User: The target is a bacterial rhodanese domain-containing protein. What kind of site does the nanobody cover?

Target sequence: MRSILDAKTPVAVVDARTAQYDDGKRISGAISLPADSSTEAIEKALPDKNQLVVTYCSNLKCPASKILSEKLIEMGYKNVLKYPDGLEGWLQAGQPAAEASKPM

Starting nanobody: QVQLQESGGGLVQAGGSLRLSCAASGSISSIGFMGWYRQAPGKQREFVAISIFGETNEAGSVKGRFTISRDNAKNTVYLQMNSLEPEDTAVYYCNVYWDGTNYWGQGTQVTVSA

Backbone model:
């Protein structure tokens, strides 16, 4: 019997862009978790500190991904990987992205 | 769709090494997210290692002992496991995250004897 504490997904891909830089386009399956989020918002979005978390933002020059990744590590998240090429690098590599709203 | 086939598992003495392989096939060109998870009897599946193109991360419990790598020409990801301990005994699963969907292999057993 599966526990209600079972992890929902093997990886959480999180977009660290703050609202003014968030155009709604994301790595497919990613969720918004801005770098200026409160610890409460972070813990609600990422309740399992053992879950792999991948942070990204716009590109190599964007500091938000690093800021969020360092905050996650300080909060005790065990498996944090920063994807520094960001959304721009992801798109340049021809990888799948989604818009903020999409049909089912 | 993506199909995954793991290989390279087996029985090894503590302190030994194994190299796992996972070949991805299907209508795909390049996969950004490739990784490894494991599940020991009676435990939940846990993260072991991930590769996102040139970026890699290994779980703290295996860091320094396990190394993930990939061969993009073959759509294949590898897990080099050194200094194996009995606690590493588990079924190892290859994972691909593609277009919002997780794909899993059928698993390969790794057994580390004392």
């Amino acid at each position: 019997m599966r526990s209600i504490l079972d992890a929902k997904t093997p990886v959480a891909v999180v977009d660290a862009r703050t609202a003014q830089y968030d155009d709604g386009k994301r790595i497919s399956g990613a969720i918004s978790l801005p770098a200026d989020s409160s610890t409460e918002a972070i813990e609600k979005a990422l309740p399992d500190k053992n879950q792999l978390v991948v942070t990204y933002c716009s590109n190599l020059k964007c500091p938000a991904s690093k800021i969020l990744s360092e905050k996650l590590i300080e909060m005790g998240y065990k498996n944090v990987l920063k994807y520094p090429d960001g959304l721009e690098g992801w798109l340049q590599a021809g990888q799948p992205a989604a818009e903020a709203s999409k049909p089912m | 769709q993506v199909q995954l086939q793991e290989s390279g598992g087996g029985l090894v003495q503590a302190g030994g090494s194994l190299r796992l392989s996972c070949a991805a096939s299907g209508s795909i060109s390049s996969i950004g997210f490739m990784g490894w998870y494991r599940q020991a009897p009676g435990k939940q599946r846990e993260f072991v290692a991930i590769s996102i193109f040139g970026e890699t991360n290994e779980a703290g419990s295996v860091k320094g002992r396990f190394t993930i790598s990939r061969d993009n020409a073959k759509n294949t990801v590898y897990l080099q496991m050194n200094s194996l301990e009995p606690e590493d005994t588990a079924v190892y699963y290859c994972n691909v995250y593609w277009d919002g969907t997780n794909y899993w292999g059928q698993g390969t057993q790794v057994t580390v004897s004392a």

Expert: It covers a largely hydrophobic face: target Val13, Val54, Leu81 and Tyr83 on strands, Trp90 on a helix, and loop residues including Pro10, Val11, Ser28, Leu52 and Gln95. All structures and outcomes here are computed predictions, not measurements. Numbering runs sequentially along each chain, without an antibody scheme. Each variant is compared with the parent sequence, the best nanobody so far.

User: What does Ile31Phe + Gly32Glu + Phe53Ile do?

Expert: It is predicted to impair binding. In CDR2, Phe53 lies against target Tyr83, Trp90, Ala93 and Gln95, a patch that isoleucine hardly reaches. In CDR1, Glu32 trades glycine's backbone hydrogen bond to target Gln95 for a bond to Tyr83, while position 31 stays peripheral. Losing the ring may be the cost, but no mutation is isolated.

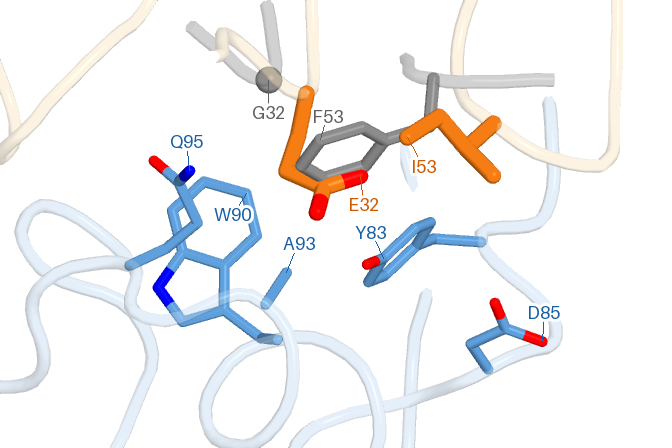
Gly32Glu and Phe53Ile, with old side chains gray and new ones orange, beside target Tyr83, Trp90 and Gln95 in blue. The close-ups each come from a single predicted structure, whose polar contacts are dashed; the text follows the consensus of the predictions, so the two can differ.

User: And Gly32Leu + Ile52Tyr?

Expert: Predicted binding is greatly impaired. The parent's Ile52, in CDR2, nestles against target Val54, Leu81 and Tyr83. Both replacements add bulk and may crowd the interface, but the variant cannot be placed reliably, so its contacts are unknown.

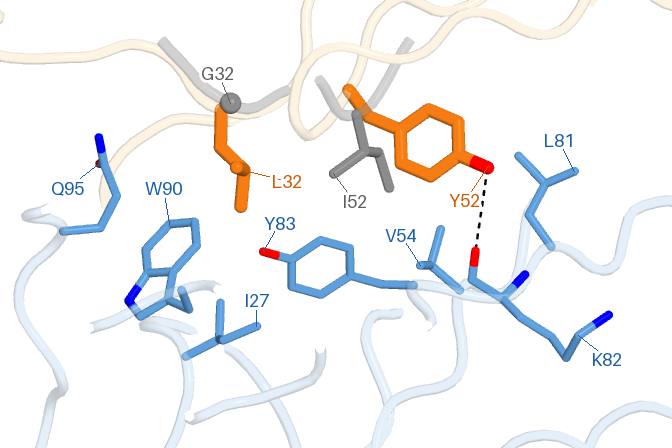
Ile52Tyr and Gly32Leu with target Val54, Leu81, Tyr83 and Gln95.

User: How about Gly32Ile + Asn102Tyr?

Expert: This pair is expected to impair binding severely. It alters the glycine that bonds to target Gln95 and a CDR3 asparagine resting on target Pro10. No dependable arrangement emerges to show which change matters.

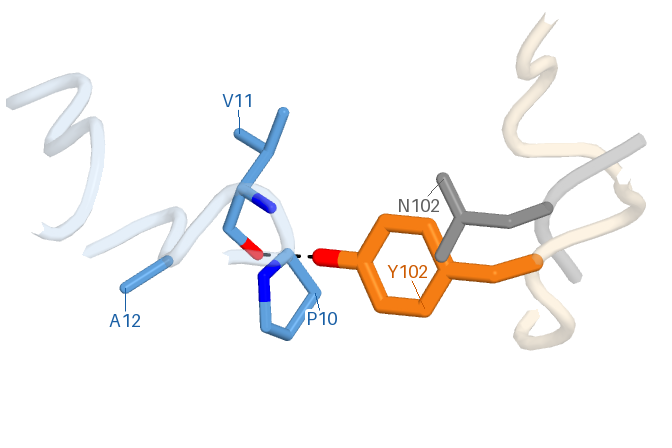
Asn102Tyr near target Pro10, Val11 and Ala12.

User: What happens with Asp99Arg?

Expert: The mutation impairs modelled binding. Arginine keeps this CDR3 position against target Pro96 but loses aspartate's hydrogen bond to Ser28. The bonds made by binder Gly32 and Asn57 also vanish, suggesting that the long, positive side chain shifts the wider fit.

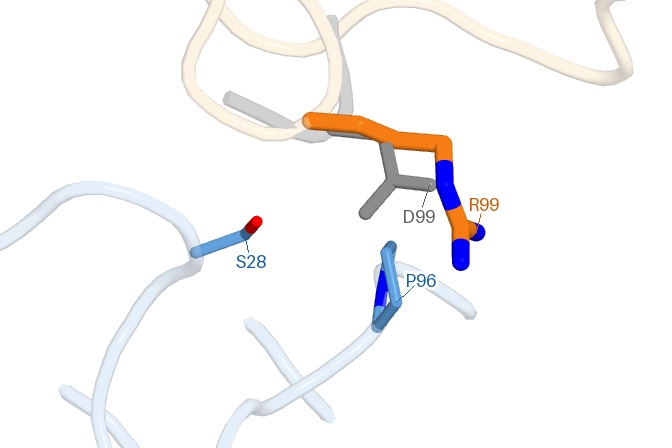
Asp99Arg beside target Ser28 and Pro96.

User: And Gly100Tyr, next door?

Expert: It is predicted to impair binding sharply. Glycine only grazes target Ser28 and Gly29, whereas tyrosine presses on target Gly29 and Ala98. Meanwhile, binder Tyr97 and Asn57 lose their hydrogen bonds, and Asp99 leaves target Pro96. The ring seems to gain contact by displacing its neighbours.

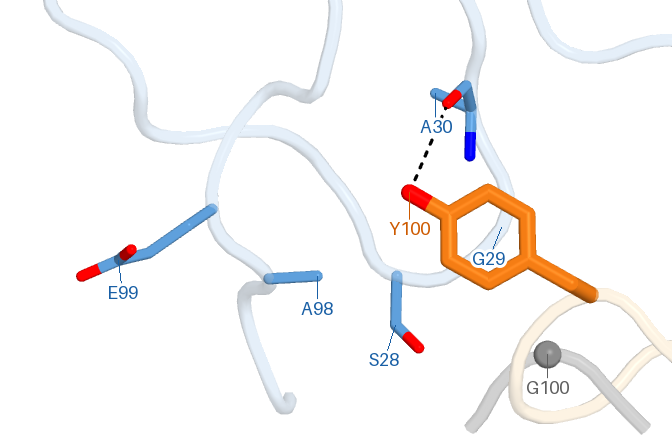
Gly100Tyr with target Ser28, Gly29 and Ala98.

User: What about Gly32Tyr + Tyr97Trp?

Expert: Together they impair computed binding. Tyr32 meets target Trp90, Ala93 and Gln95, and Trp97 in CDR3 adds target Ile27 and Gly29 to its contacts with Val11 and Val13. However, the old hydrogen bonds to target Gln95 and Ser28 disappear, and the added packing apparently does not make up for the disturbance.

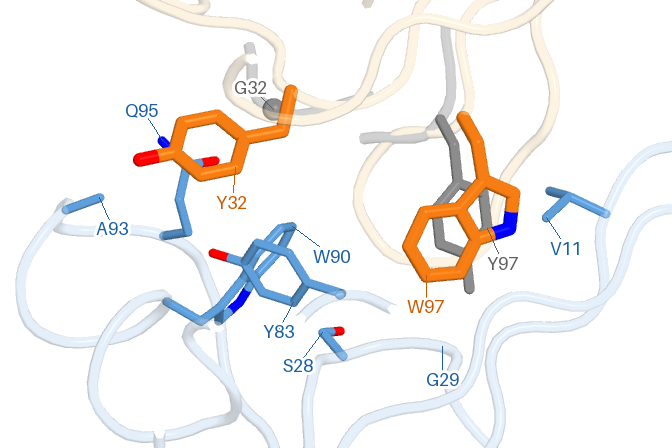
Tyr97Trp and Gly32Tyr among target Val11, Gly29, Trp90 and Gln95.

User: How does Gly54Ser fare?

Expert: It is predicted to improve binding and joins the parent sequence. Neither residue at this CDR2 position touches the target consistently, so contacts do not explain the gain. Serine might make the loop less flexible.

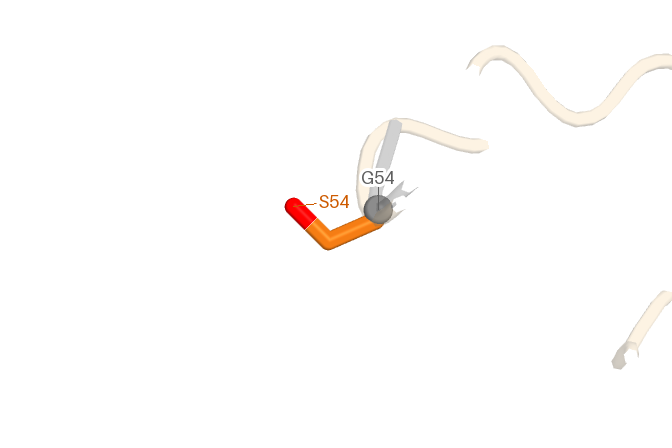
Gly54Ser, with no target residue close enough to draw.

User: What of Ile50Arg + Phe53Asp + Asn102Lys?

Expert: Modelled binding is severely impaired, with no trustworthy placement of the nanobody. The parent's Ile50 touches target Leu52, its Phe53 covers the Tyr83 and Trp90 patch, and its Asn102 meets Pro10. Burying charges against such nonpolar surfaces is probably costly, though their separate effects are unknown.

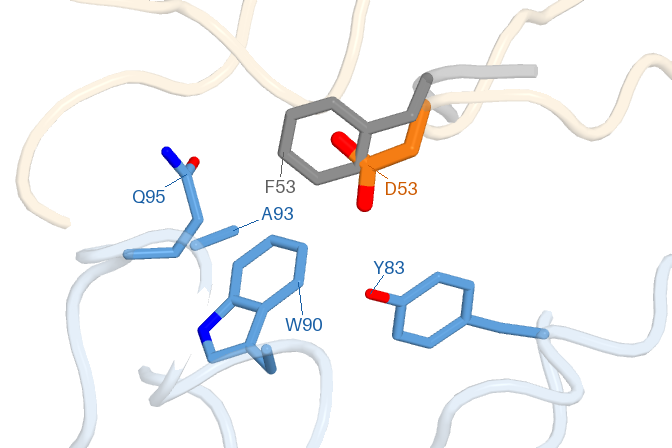
Phe53Asp, laid onto the parent's pose, near target Tyr83, Trp90, Ala93 and Gln95.

User: And Ser30Ile + Ile52Val + Asn57Met?

Expert: These are expected to improve binding, and all three are carried forward. In CDR2, Met57 stretches across target Asn79, Val80 and Leu81, where asparagine touches only Leu81. Val52 keeps target Leu81 and Tyr83 but releases Val54, and Ile30 in CDR1 bonds to target Gln95 through its backbone. Methionine's broader packing is a plausible contributor, but it is not tested alone.

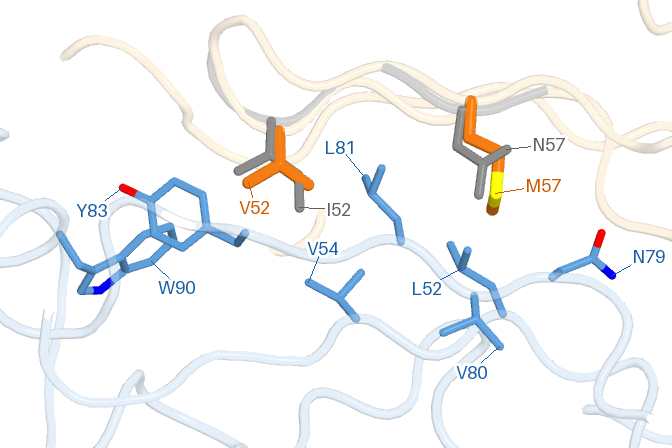
Ile52Val and Asn57Met with target Asn79, Val80, Leu81 and Tyr83.

User: What does Ile50Pro do?

Expert: It greatly impairs predicted binding. Proline still touches target Leu52, so the contacts offer little explanation. With its constrained backbone and missing amide hydrogen, it may distort the start of CDR2.

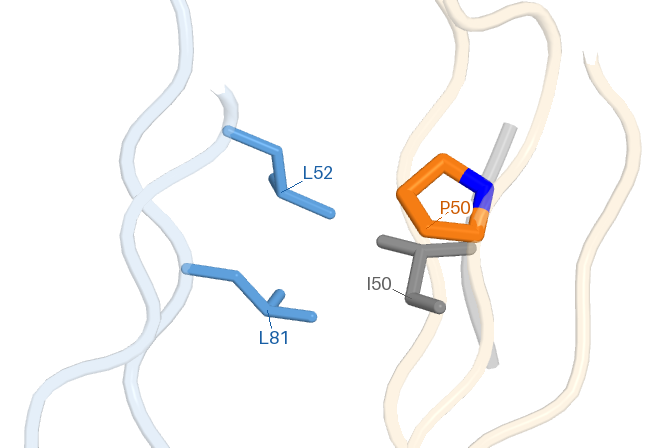
Ile50Pro beside target Leu52 and Leu81.

User: And Ile50Leu + Tyr97Val?

Expert: The pair is predicted to impair binding. Leu50 keeps target Leu52 and adds Leu81. The parent's Tyr97 covers target Val11 and Val13 and bonds to the backbone of Ser28 and Gly29, whereas valine scarcely reaches Val11. It may simply be too short.

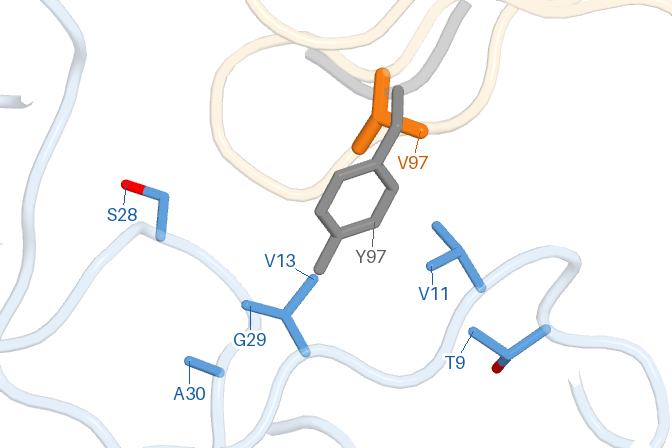
Tyr97Val with target Val11, Val13, Ser28 and Gly29.

User: How about Gly32Leu + Phe53Val + Tyr97Val?

Expert: Computed binding is heavily impaired. Leu32 touches target Trp90 and Gln95 without glycine's hydrogen bond, Val53 retains only target Tyr83, and Val97 again makes little contact. Disturbing all three CDRs probably compounds the damage.

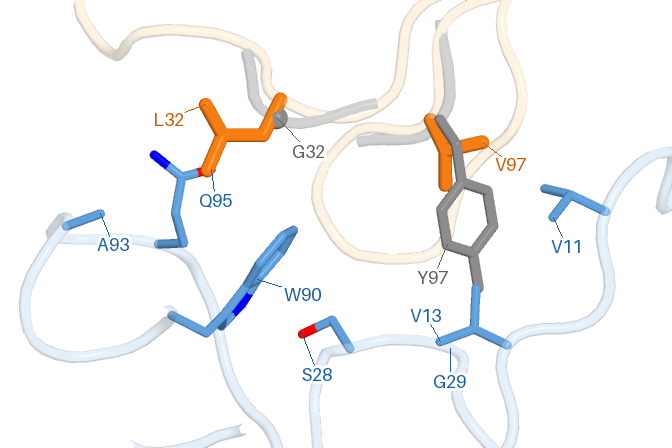
Tyr97Val and Gly32Leu near target Val11, Val13, Trp90 and Gln95.

User: What happens with Ile31Leu + Asp99Glu?

Expert: Predicted binding is about the same, so the parent sequence stays. Position 31 remains peripheral, and Glu99 keeps target Pro96 while losing the bond to Ser28. Arginine loses that bond too, so its penalty may come from charge or size instead.

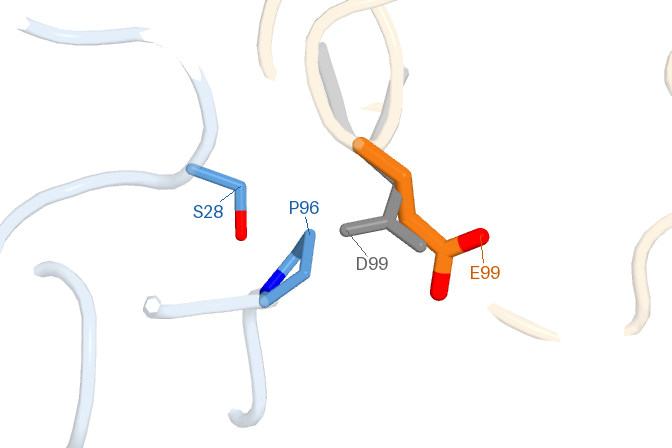
Asp99Glu beside target Ser28 and Pro96.

User: And Ile30Met?

Expert: It leaves modelled binding essentially unchanged and is not kept. Both residues bond to target Gln95 through the backbone, which probably makes the choice between them unimportant.

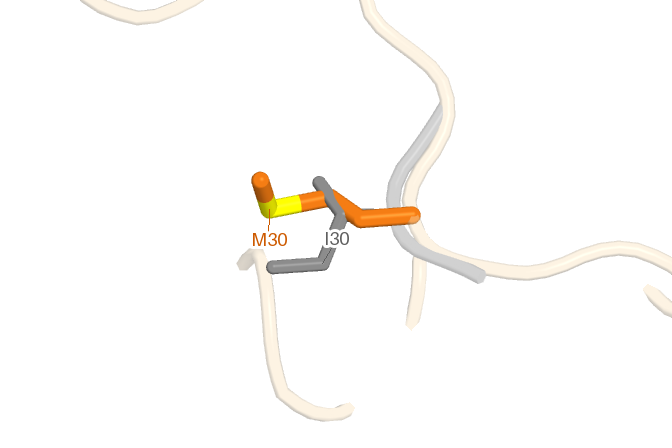
Ile30Met, with no target residue near enough to show.

User: What about Tyr97Phe?

Expert: Expected binding holds roughly level, and tyrosine stays. Phenylalanine loses the hydrogen bonds to target Ser28 and Gly29 but sits against Val11, Val13 and Gly29. This suggests that nonpolar contact matters more here than the hydroxyl.

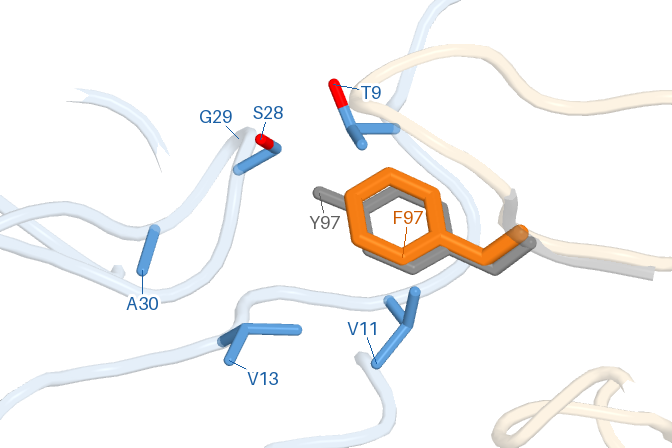
Tyr97Phe among target Val11, Val13, Ser28 and Gly29.

User: How does Phe33Ile + Tyr97Leu fare?

Expert: This variant is predicted to improve binding and becomes the parent sequence. Ile33 in CDR1 keeps target Trp90 but gives up Val13 and Val54, and Leu97 keeps only target Val11. Elsewhere, binder Ile50 gains target Val11, and binder Asn95 gains target Pro10. Smaller hydrophobic side chains may let the surfaces settle together, though neither mutation can take the credit alone.

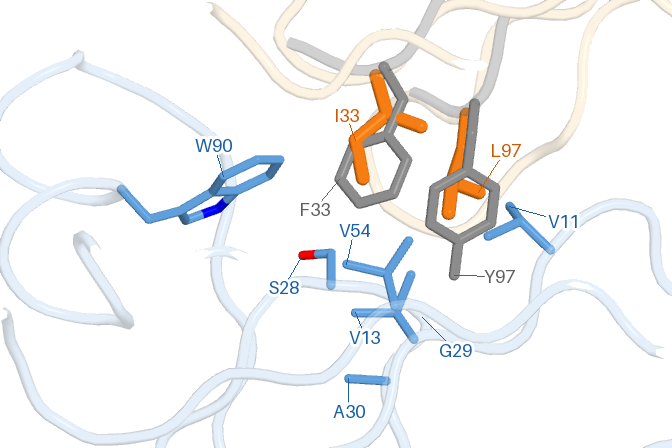
Tyr97Leu and Phe33Ile with target Val11, Val13, Val54 and Trp90.

User: And Ser29Gly + Ser54Gly + Met57Gly?

Expert: They impair predicted binding. Gly57 gives up methionine's spread over target Asn79, Val80 and Leu81, merely brushing Leu81. Binder position 29, in CDR1, loses a faint touch on target Gly94, and the favorable Ser54 is undone. Lost packing and looser loops could both contribute.

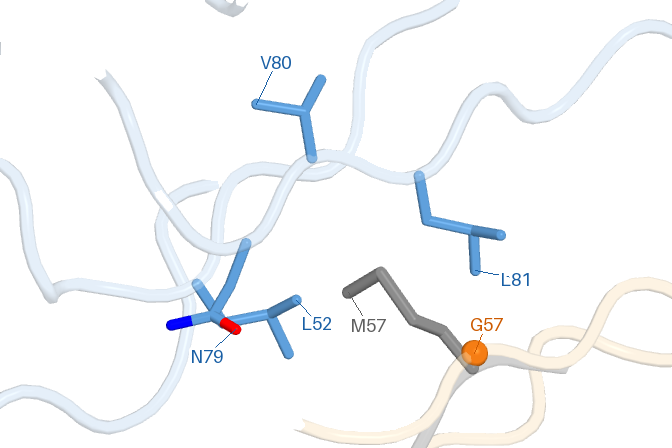
Met57Gly near target Leu52, Asn79, Val80 and Leu81.

User: Which design is best overall?

Expert: The one carrying Ser30Ile + Phe33Ile + Ile52Val + Gly54Ser + Asn57Met + Tyr97Leu, a combination predicted to improve binding greatly over the start, with a confidently modelled interface.

Final nanobody: QVQLQESGGGLVQAGGSLRLSCAASGSISIIGIMGWYRQAPGKQREFVAISVFSETMEAGSVKGRFTISRDNAKNTVYLQMNSLEPEDTAVYYCNVLWDGTNYWGQGTQVTVSA

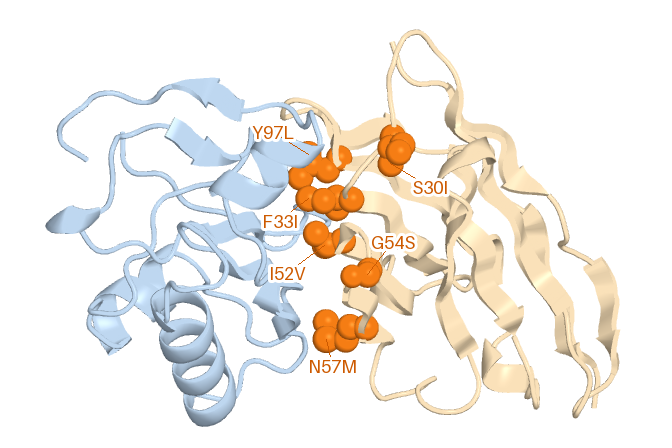
The whole final complex, with the target pale blue, the binder pale orange and side chains that differ from the start as orange spheres.

User: What does this target want from a binder?

Expert: The predictions favor hydrophobic side chains of fitting size. These include an aromatic ring at binder position 53 against target Tyr83 and Trp90, methionine at 57 along target Asn79 to Leu81, and moderate aliphatic residues at 33, 50, 52 and 97, facing target Trp90, Leu52, Leu81 and Val11 respectively. In the binder's loops, they favor serine at 54, glycine at 32 and 100, and an acidic residue at 99. Framework Tyr37, Phe47 and Trp104 support the interface around target Pro10 and Leu52, but are never varied.

They disfavor bulk at binder positions 32 and 100, proline at 50, valine at 97, arginine at 99, and charges against the hydrophobic face. Preferences drawn from combined mutations are less certain than those from single ones.